Q: The target is a kinase from the mosquito Anopheles, and the binder is a nanobody, numbered sequentially along its chain.

Target sequence: AGLEWPCIMDVKIGRRTWDPLATPEKRRAEEGKYKACRQRYGLCIPGFQFYAVRKGGALVRHGKDYGKRLTEDNIRDAFLLYLNATEDGRLSRTLLERFLADLRIIRDWARKQTTFRLYSSSVLLVYDAAQLGQCDDSALQRNTSLNASNGQTVAAPLAVKARMIDFAHAFPVDASEAGTVDDNYLQGVESLVGLFEQFLAAEGNVD

Starting nanobody: QVQLQESGGGLVQPGGSLRLSCAASGTDIKYNMMGWYRQAPGKERELVASIGYLDITKYAESVEGRFTISRDNVKNTLYLQMNSLKPEDTAMYYCRDFYTDSWGQGTQVTVSS

Modelled complex:
């Protein structure tokens, strides 16, 4: 897409990332990575980038070394950084609502599906930080119309998406587990939705 | 090391009740999908009941309404309450931690008059 300031976060879902075909050596390697957050939240953050709106749009990238140092106590800071929180910790309500719409679809699917087990799959979060001030601006609310060459206007939607990716390690549910949901994946998605709901609640209720 | 230790099996008359326990160590079961399986002589091991992270339970049709899976996260112990037992419930019962893919040694349940 033609995003100006693409902010991208890879959220790997699952407490267990090694699939049924993993060698003991591979299993040990996977069990050792990102252990604190993986065990508490069923997810980890291998990396992300964002454009810091309060530093003139400077690109900031955090890789696996940053993700490996995250704990159950500070993983929220990674999301605040990624989401361009203000100095006093405030977030765009519209951004949170748009992410939650996609994340809840993924969660609702995960609550019902009993066909596959997903290992090492991710939810990819993407937004355009250049649009961030526009979505919280009173002028944006009044300016739901954008000028077209013929005088007709079209509202420009905020570019925010959460997508499931990385299905190379999807396996059919074994007959001995028939009828059960992918609890490993579901736990991580529920944690992710819960974190964003907590962020939204902290921004106050628009009702 | 993950260890699962079943107890509570025994001999019981039809219509009776038993409560199986599975004490876990080396893992925190409140975050894991856990399950009870059983294996009767000459048959394959079958899932009897499971309980997930959000306490979502699943039961085999043959035991639904009679068996209840639960856990005590403080004691780190999984339970299977078995009521209205029938001779066809006779089997070795096994505890499984789906996250670690660990099994206990099993506890025998025998239902006979």
């Amino acid at each position: 897409a033609g995003l100006e300031w693409p902010c991208i976060m890879d959220v790997k879902i699952g407490r267990r990332t090694w699939d049924p075909l993993a060698t003991p050596e591979k299993r040990r390697a996977e069990e050792g990575k990102y252990k604190a957050c993986r065990q508490r939240y069923g997810l980890c953050i291998p990396g992300f980038q964002f454009y810091a709106v309060r530093k003139g749009g400077a690109l900031v990238r955090h890789g696996k070394d940053y993700g490996k140092r995250l704990t159950e106590d500070n993983i929220r800071d990674a999301f605040l950084l990624y989401l361009n929180a203000t100095e006093d910790g405030r977030l765009s309500r519209t951004l949170l609502e748009r992410f939650l719409a996609d994340l809840r679809i993924i969660r609702d699917w995960a609550r019902k599906q009993t066909t596959f087990r997903l290992y090492s799959s991710s939810v990819l979060l993407v937004y355009d930080a250049a649009q961030l001030g526009q979505c919280d601006d009173s002028a944006l609310q009044r300016n739901t119309s954008l000028n077209a060459s013929n005088g007709q206007t079209v509202a420009a939607p905020l570019a925010v998406k959460a997508r499931m990716i990385d299905f190379a390690h999807a396996f059919p549910v074994d007959a001995s587990e028939a009828g059960t949901v992918d609890d490993n994946y579901l736990q991580g998605v529920e944690s992710l939705v819960g974190l964003f709901e907590q962020f939204l609640a902290a921004e106050g209720n628009v009702d | 090391q993950v260890q699962l230790q079943e107890s509570g099996g025994g001999l019981v008359q039809p219509g009776g009740s038993l409560r199986l326990s599975c004490a876990a160590s080396g893992t925190d079961i409140k975050y894991n999908m856990m399950g009870w399986y059983r294996q009767a002589p000459g048959k394959e091991r079958e899932l009897v009941a499971s309980i997930g992270y959000l306490d979502i339970t699943k039961y085999a049709e043959s035991v639904e309404g009679r068996f209840t899976i639960s856990r005590d996260n403080v004691k780190n112990t999984l339970y299977l309450q078995m009521n209205s037992l029938k001779p066809e419930d006779t089997a070795m019962y096994y505890c499984r931690d789906f996250y670690t893919d660990s099994w206990g040694q099993g506890t025998q349940v025998t239902v006979s008059s």

What is the site like?

A: It combines helices and loops. The target offers a loop from Ser176 to Val181, a helix carrying Asp183, Leu186, Gln187 and Glu190, and nearby arginines, including Arg15 and Arg111. All structures and outcomes here are computed predictions, not measurements.

Q: The first change to the binder is G52S in CDR2, where glycine only grazes the target's Asp183. What happens?

A: It is predicted to be advantageous, and this design becomes the incumbent, the one to build on. Ser52 only brushes target Val181 and Asp183, but binder Met33 gains packing on Val181 and a backbone hydrogen bond to Asp183. Binder Tyr53 also settles against Asp183, while Tyr99 loses target Arg16. The serine probably helps by positioning its neighbours.

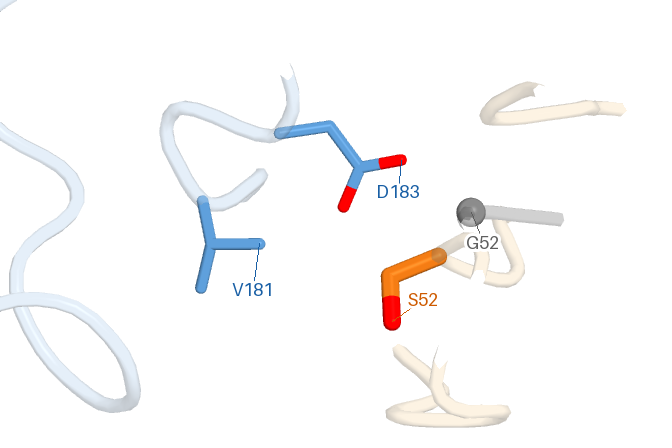
G52S near target Val181 and Asp183, with the old side chain gray, the new one orange and target residues blue. These views use one predicted model apiece and draw its polar contacts as dashes; the text counts only contacts that most of the models share.

Q: Met33 in CDR1 now lies against target Thr180, Val181 and Asp183. What about M33I?

A: The predicted effect is strongly negative. No reliable pose emerges, but branching close to the backbone may fit poorly here.

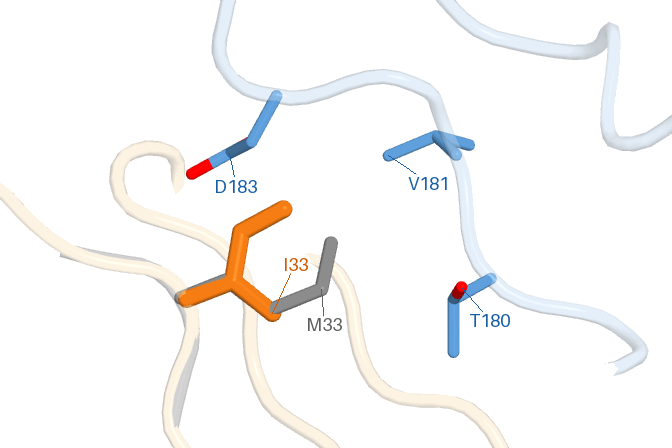
M33I laid onto the earlier pose, with target Thr180, Val181 and Asp183.

Q: And M33Y, facing those same residues?

A: That is predicted to be very damaging too, leaving the binder's placement uncertain. A rigid ring may be too bulky where flexible methionine fits.

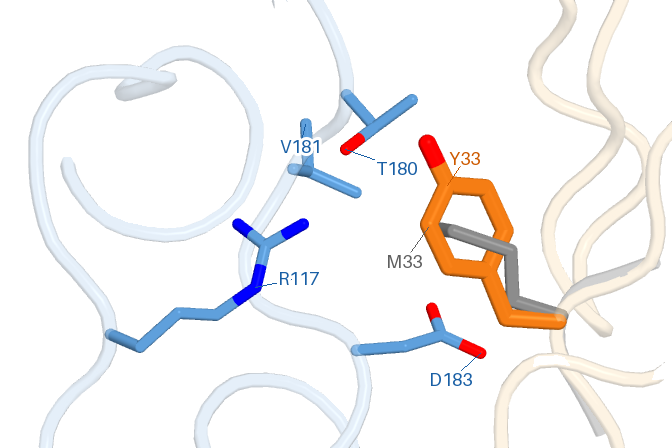
M33Y laid onto the earlier pose, with target Arg117, Thr180, Val181 and Asp183.

Q: Ile56 in CDR2 lightly touches target Arg111 and Leu186. How does I56N fare?

A: It is predicted to weaken binding greatly. There is no dependable structure to inspect, though even a light hydrophobic contact may matter.

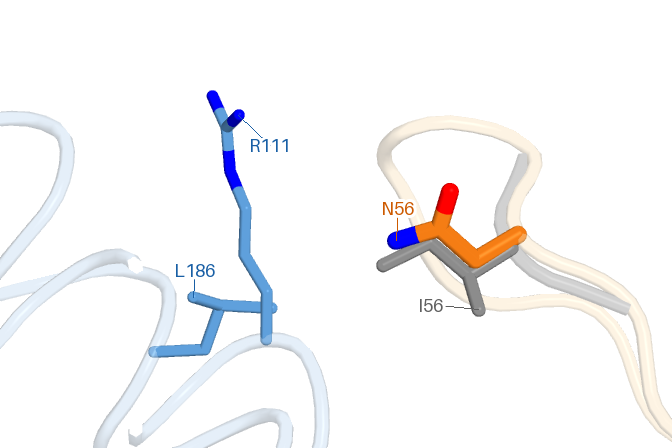
I56N laid onto the earlier pose, with target Arg111 and Leu186.

Q: What if I56Y puts a ring beside that pair?

A: The modelled interface deteriorates sharply, with no convincing pose. Perhaps isoleucine's compact shape counts too.

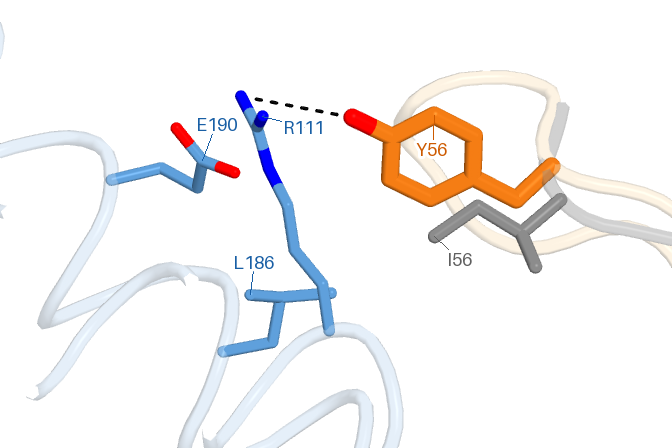
I56Y with target Arg111, Leu186 and Glu190.

Q: Phe98 in CDR3 rests on target Glu177. What does F98R do?

A: Its predicted effect is heavily negative, and the complex cannot be placed with confidence. Binder Arg96 already forms a salt bridge with Glu177, so another arginine may crowd positive charge while sacrificing aromatic packing.

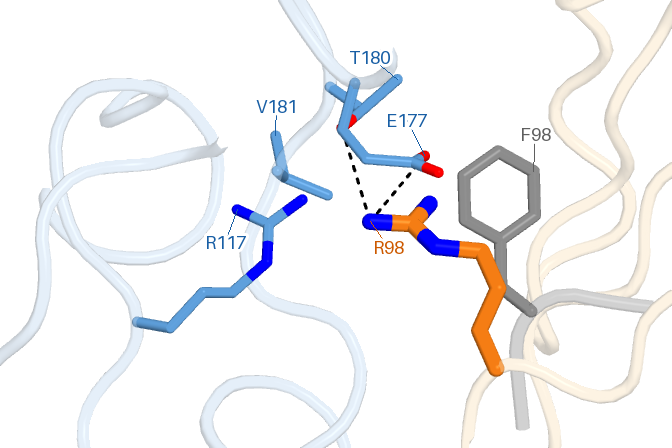
F98R with target Arg117, Glu177, Thr180 and Val181.

Q: Ser50 in CDR2 just reaches target Thr180. What about S50T?

A: It is predicted to be severely damaging. No trustworthy pose shows why, but there may be little room for the extra methyl group.

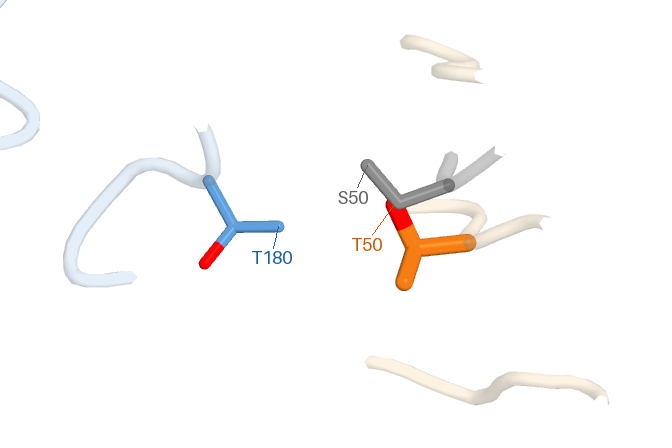
S50T with target Thr180.

Q: Tyr31 in CDR1 makes a backbone hydrogen bond to target Arg15. What follows from Y31R?

A: The modelled interface improves greatly, and Y31R joins G52S in the incumbent. Arg31 keeps that bond, packs on Arg15, adds a backbone hydrogen bond to target Gln187 and bonds to the backbone of target Gln39. Its reach and hydrogen bonding apparently outweigh the like charge of Arg15.

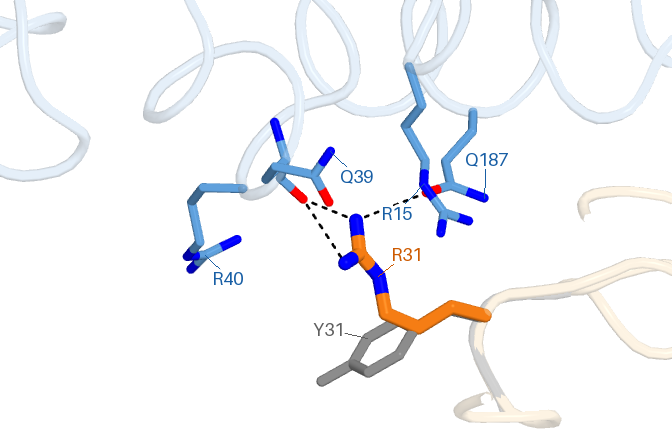
Y31R with target Arg15, Gln39, Arg40 and Gln187.

Q: How about M33Q, replacing the methionine packed on target Thr180, Val181 and Asp183?

A: It is predicted to be tolerated, without clear gain, so Met33 stays. Gln33 keeps the Asp183 contacts and trades the other packing for a hydrogen bond to Val181's backbone, while binder Phe98 picks up Thr180. Unlike isoleucine or tyrosine, glutamine resembles methionine in length and flexibility, which may explain the result.

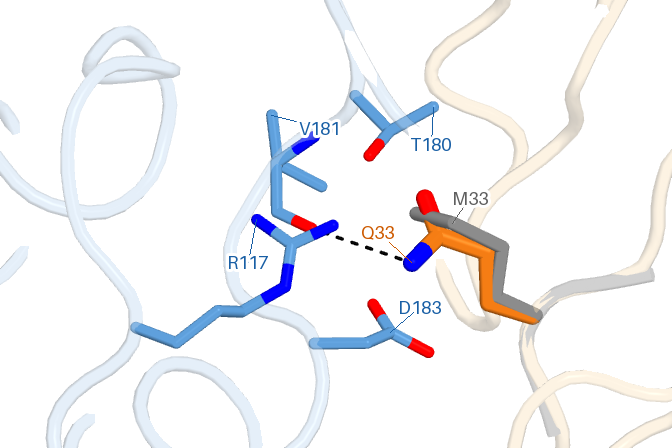
M33Q with target Arg117, Thr180, Val181 and Asp183.

Q: Tyr99 in CDR3 leans on target Arg15. And Y99W?

A: The predicted effect is neutral, and Tyr99 remains. Tryptophan packs on target Arg15, Arg16 and Asn184 and makes a backbone hydrogen bond to Arg16. The contacts do not explain why this brings no benefit.

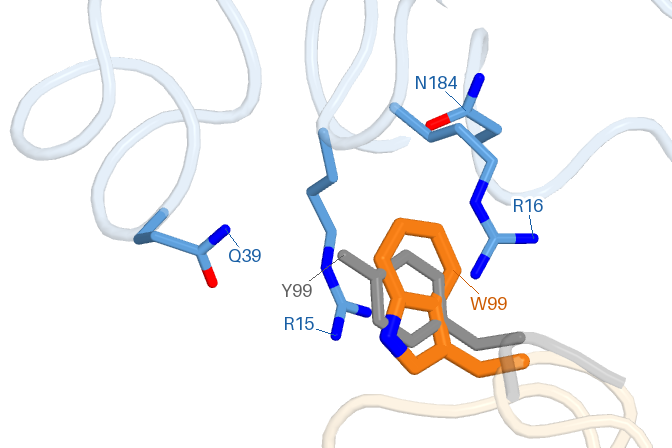
Y99W with target Arg15, Arg16, Gln39 and Asn184.

Q: Arg31 engages target Arg15, Gln39 and Gln187. What happens with R31H?

A: It is predicted to weaken binding. Histidine retains the backbone bonds to Arg15 and Gln187 but loses the Gln39 bond and the packing on Arg15, probably because it is too short.

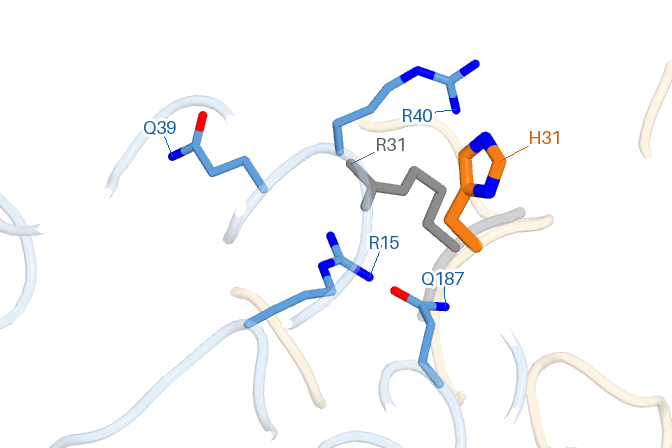
R31H with target Arg15, Gln39, Arg40 and Gln187.

Q: With Arg31 in the binder, Ser50 still skims target Thr180. How does S50T do here?

A: The modelled interface deteriorates. This time threonine is seen packing on Thr180, yet the closer contact may disturb the surrounding fit.

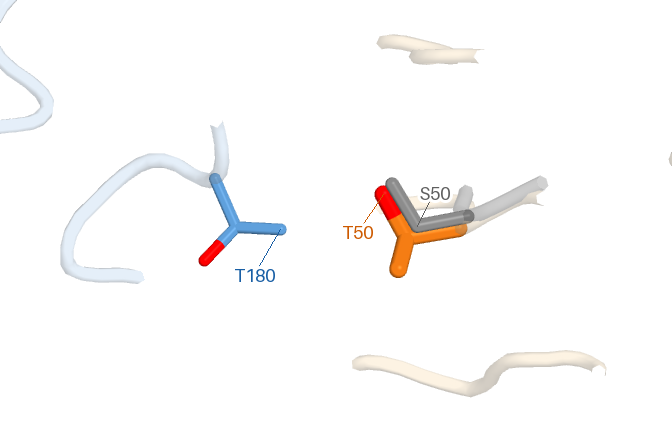
S50T beside target Thr180.

Q: And I56Y on this incumbent, where isoleucine only grazes target Arg111?

A: The predicted effect is negative again. Tyrosine does pack on Arg111, so the contacts alone do not account for the loss.

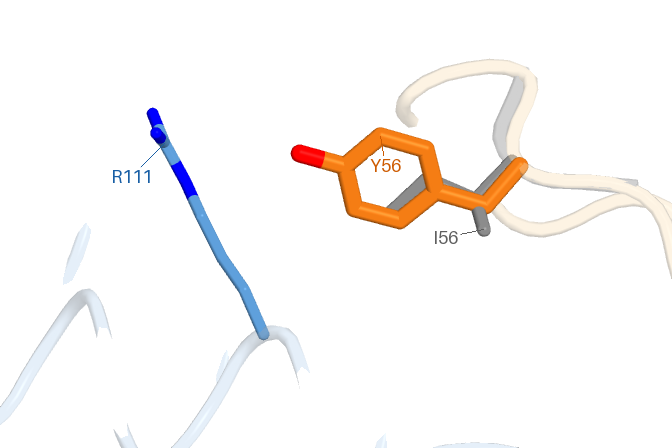
I56Y beside target Arg111.

Q: Lys58 in CDR2 makes only slight contact with target Gly179. What about K58Y?

A: It is predicted to strengthen binding, and the incumbent takes it on. Tyr58 packs against Gly179. Glycine leaves the backbone exposed, which plausibly suits a flat ring.

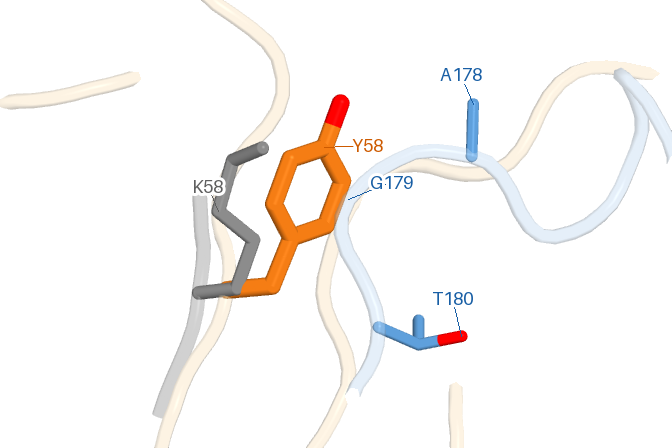
K58Y with target Ala178, Gly179 and Thr180.

Q: Ile56 now sits against target Arg111. What does I56R do?

A: It is predicted to be highly damaging. Arg56 packs on Arg111 and hydrogen-bonds to its backbone, but brings like charges together. Binder Met33 loses its backbone bond to target Asp183, and binder Tyr53 its packing on target Glu190. Repulsion or bulk may be shifting the binder.

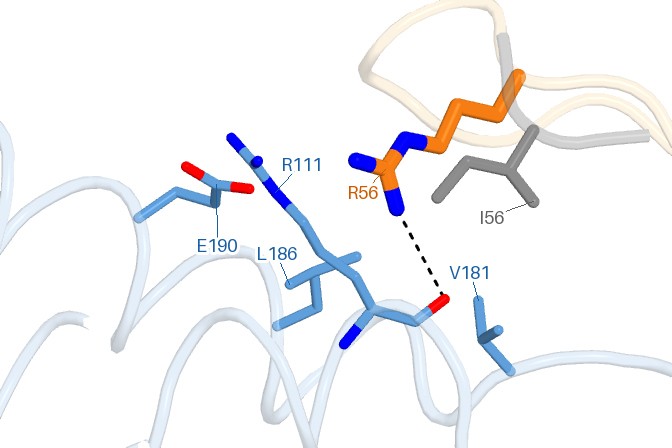
I56R with target Arg111, Val181, Leu186 and Glu190.

Q: Ser52 brushes target Val181 and Asp183. How does S52D fare?

A: The modelled interface deteriorates badly, with no credible pose. A carboxylate beside Asp183 would probably be repelled.

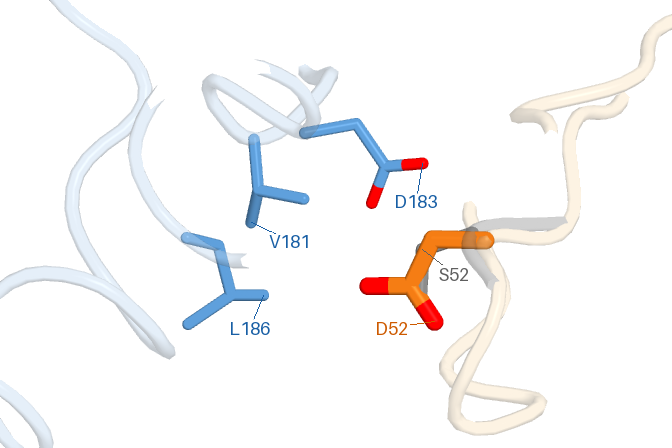
S52D laid onto the earlier pose, with target Val181, Asp183 and Leu186.

Q: With Tyr58 in the binder, Met33 still contacts target Thr180, Val181 and Asp183. What does M33Q do now?

A: Predicted binding is about unchanged, so the incumbent stands. Gln33 again bonds to Val181's backbone and binder Phe98 gains Thr180, while binder Tyr99 loses a hydrogen bond to target Gln39. Gains and losses seem to cancel.

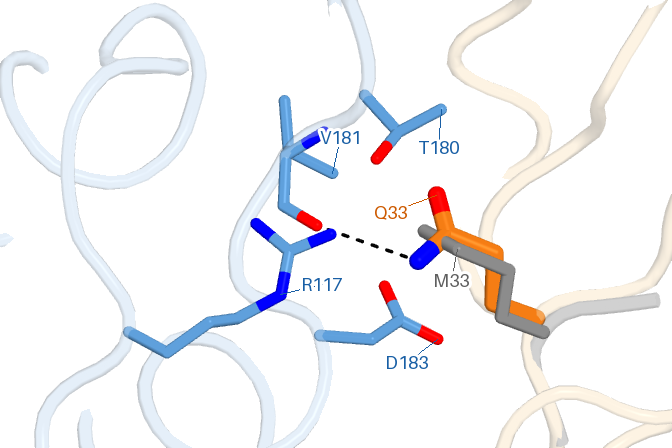
M33Q beside target Arg117, Thr180, Val181 and Asp183.

Q: Which design is best overall?

A: The one carrying Y31R, G52S and K58Y. Its interface is confidently modelled, and it is predicted to bind far better than the start.

Its sequence: QVQLQESGGGLVQPGGSLRLSCAASGTDIKRNMMGWYRQAPGKERELVASISYLDITYYAESVEGRFTISRDNVKNTLYLQMNSLKPEDTAMYYCRDFYTDSWGQGTQVTVSS

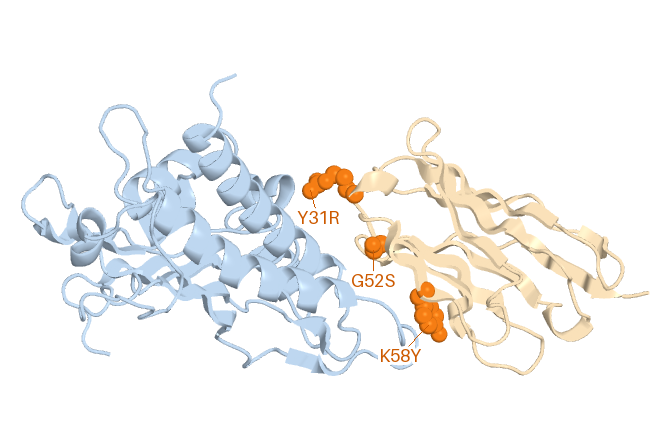
The final complex, with the target pale blue, the binder pale orange and side chains that differ from the start as orange spheres.

Q: What does this target want from a binder?

A: The predictions favor a long, flexible side chain at binder position 33, methionine or glutamine, against target Asp183, with a small, neutral serine at 52. Binder Tyr53 and Leu54 cover the adjoining helix. Arginine at 31 reaches target Gln39, while binder Asn32 and Tyr99 help hold Arg15. Along the target's loop, binder Tyr58 lies on Gly179, Tyr37 bonds to Ser176's backbone, and Leu47, Arg96 and Phe98 meet Glu177.

They disfavor isoleucine or tyrosine at 33, threonine for Ser50, an acid at 52, arginine for Phe98, and polar or larger replacements for Ile56. Added contacts alone are a poor guide, and a nearby like charge needs judging in context: it accompanies a large predicted gain at 31 and a large predicted loss at 56.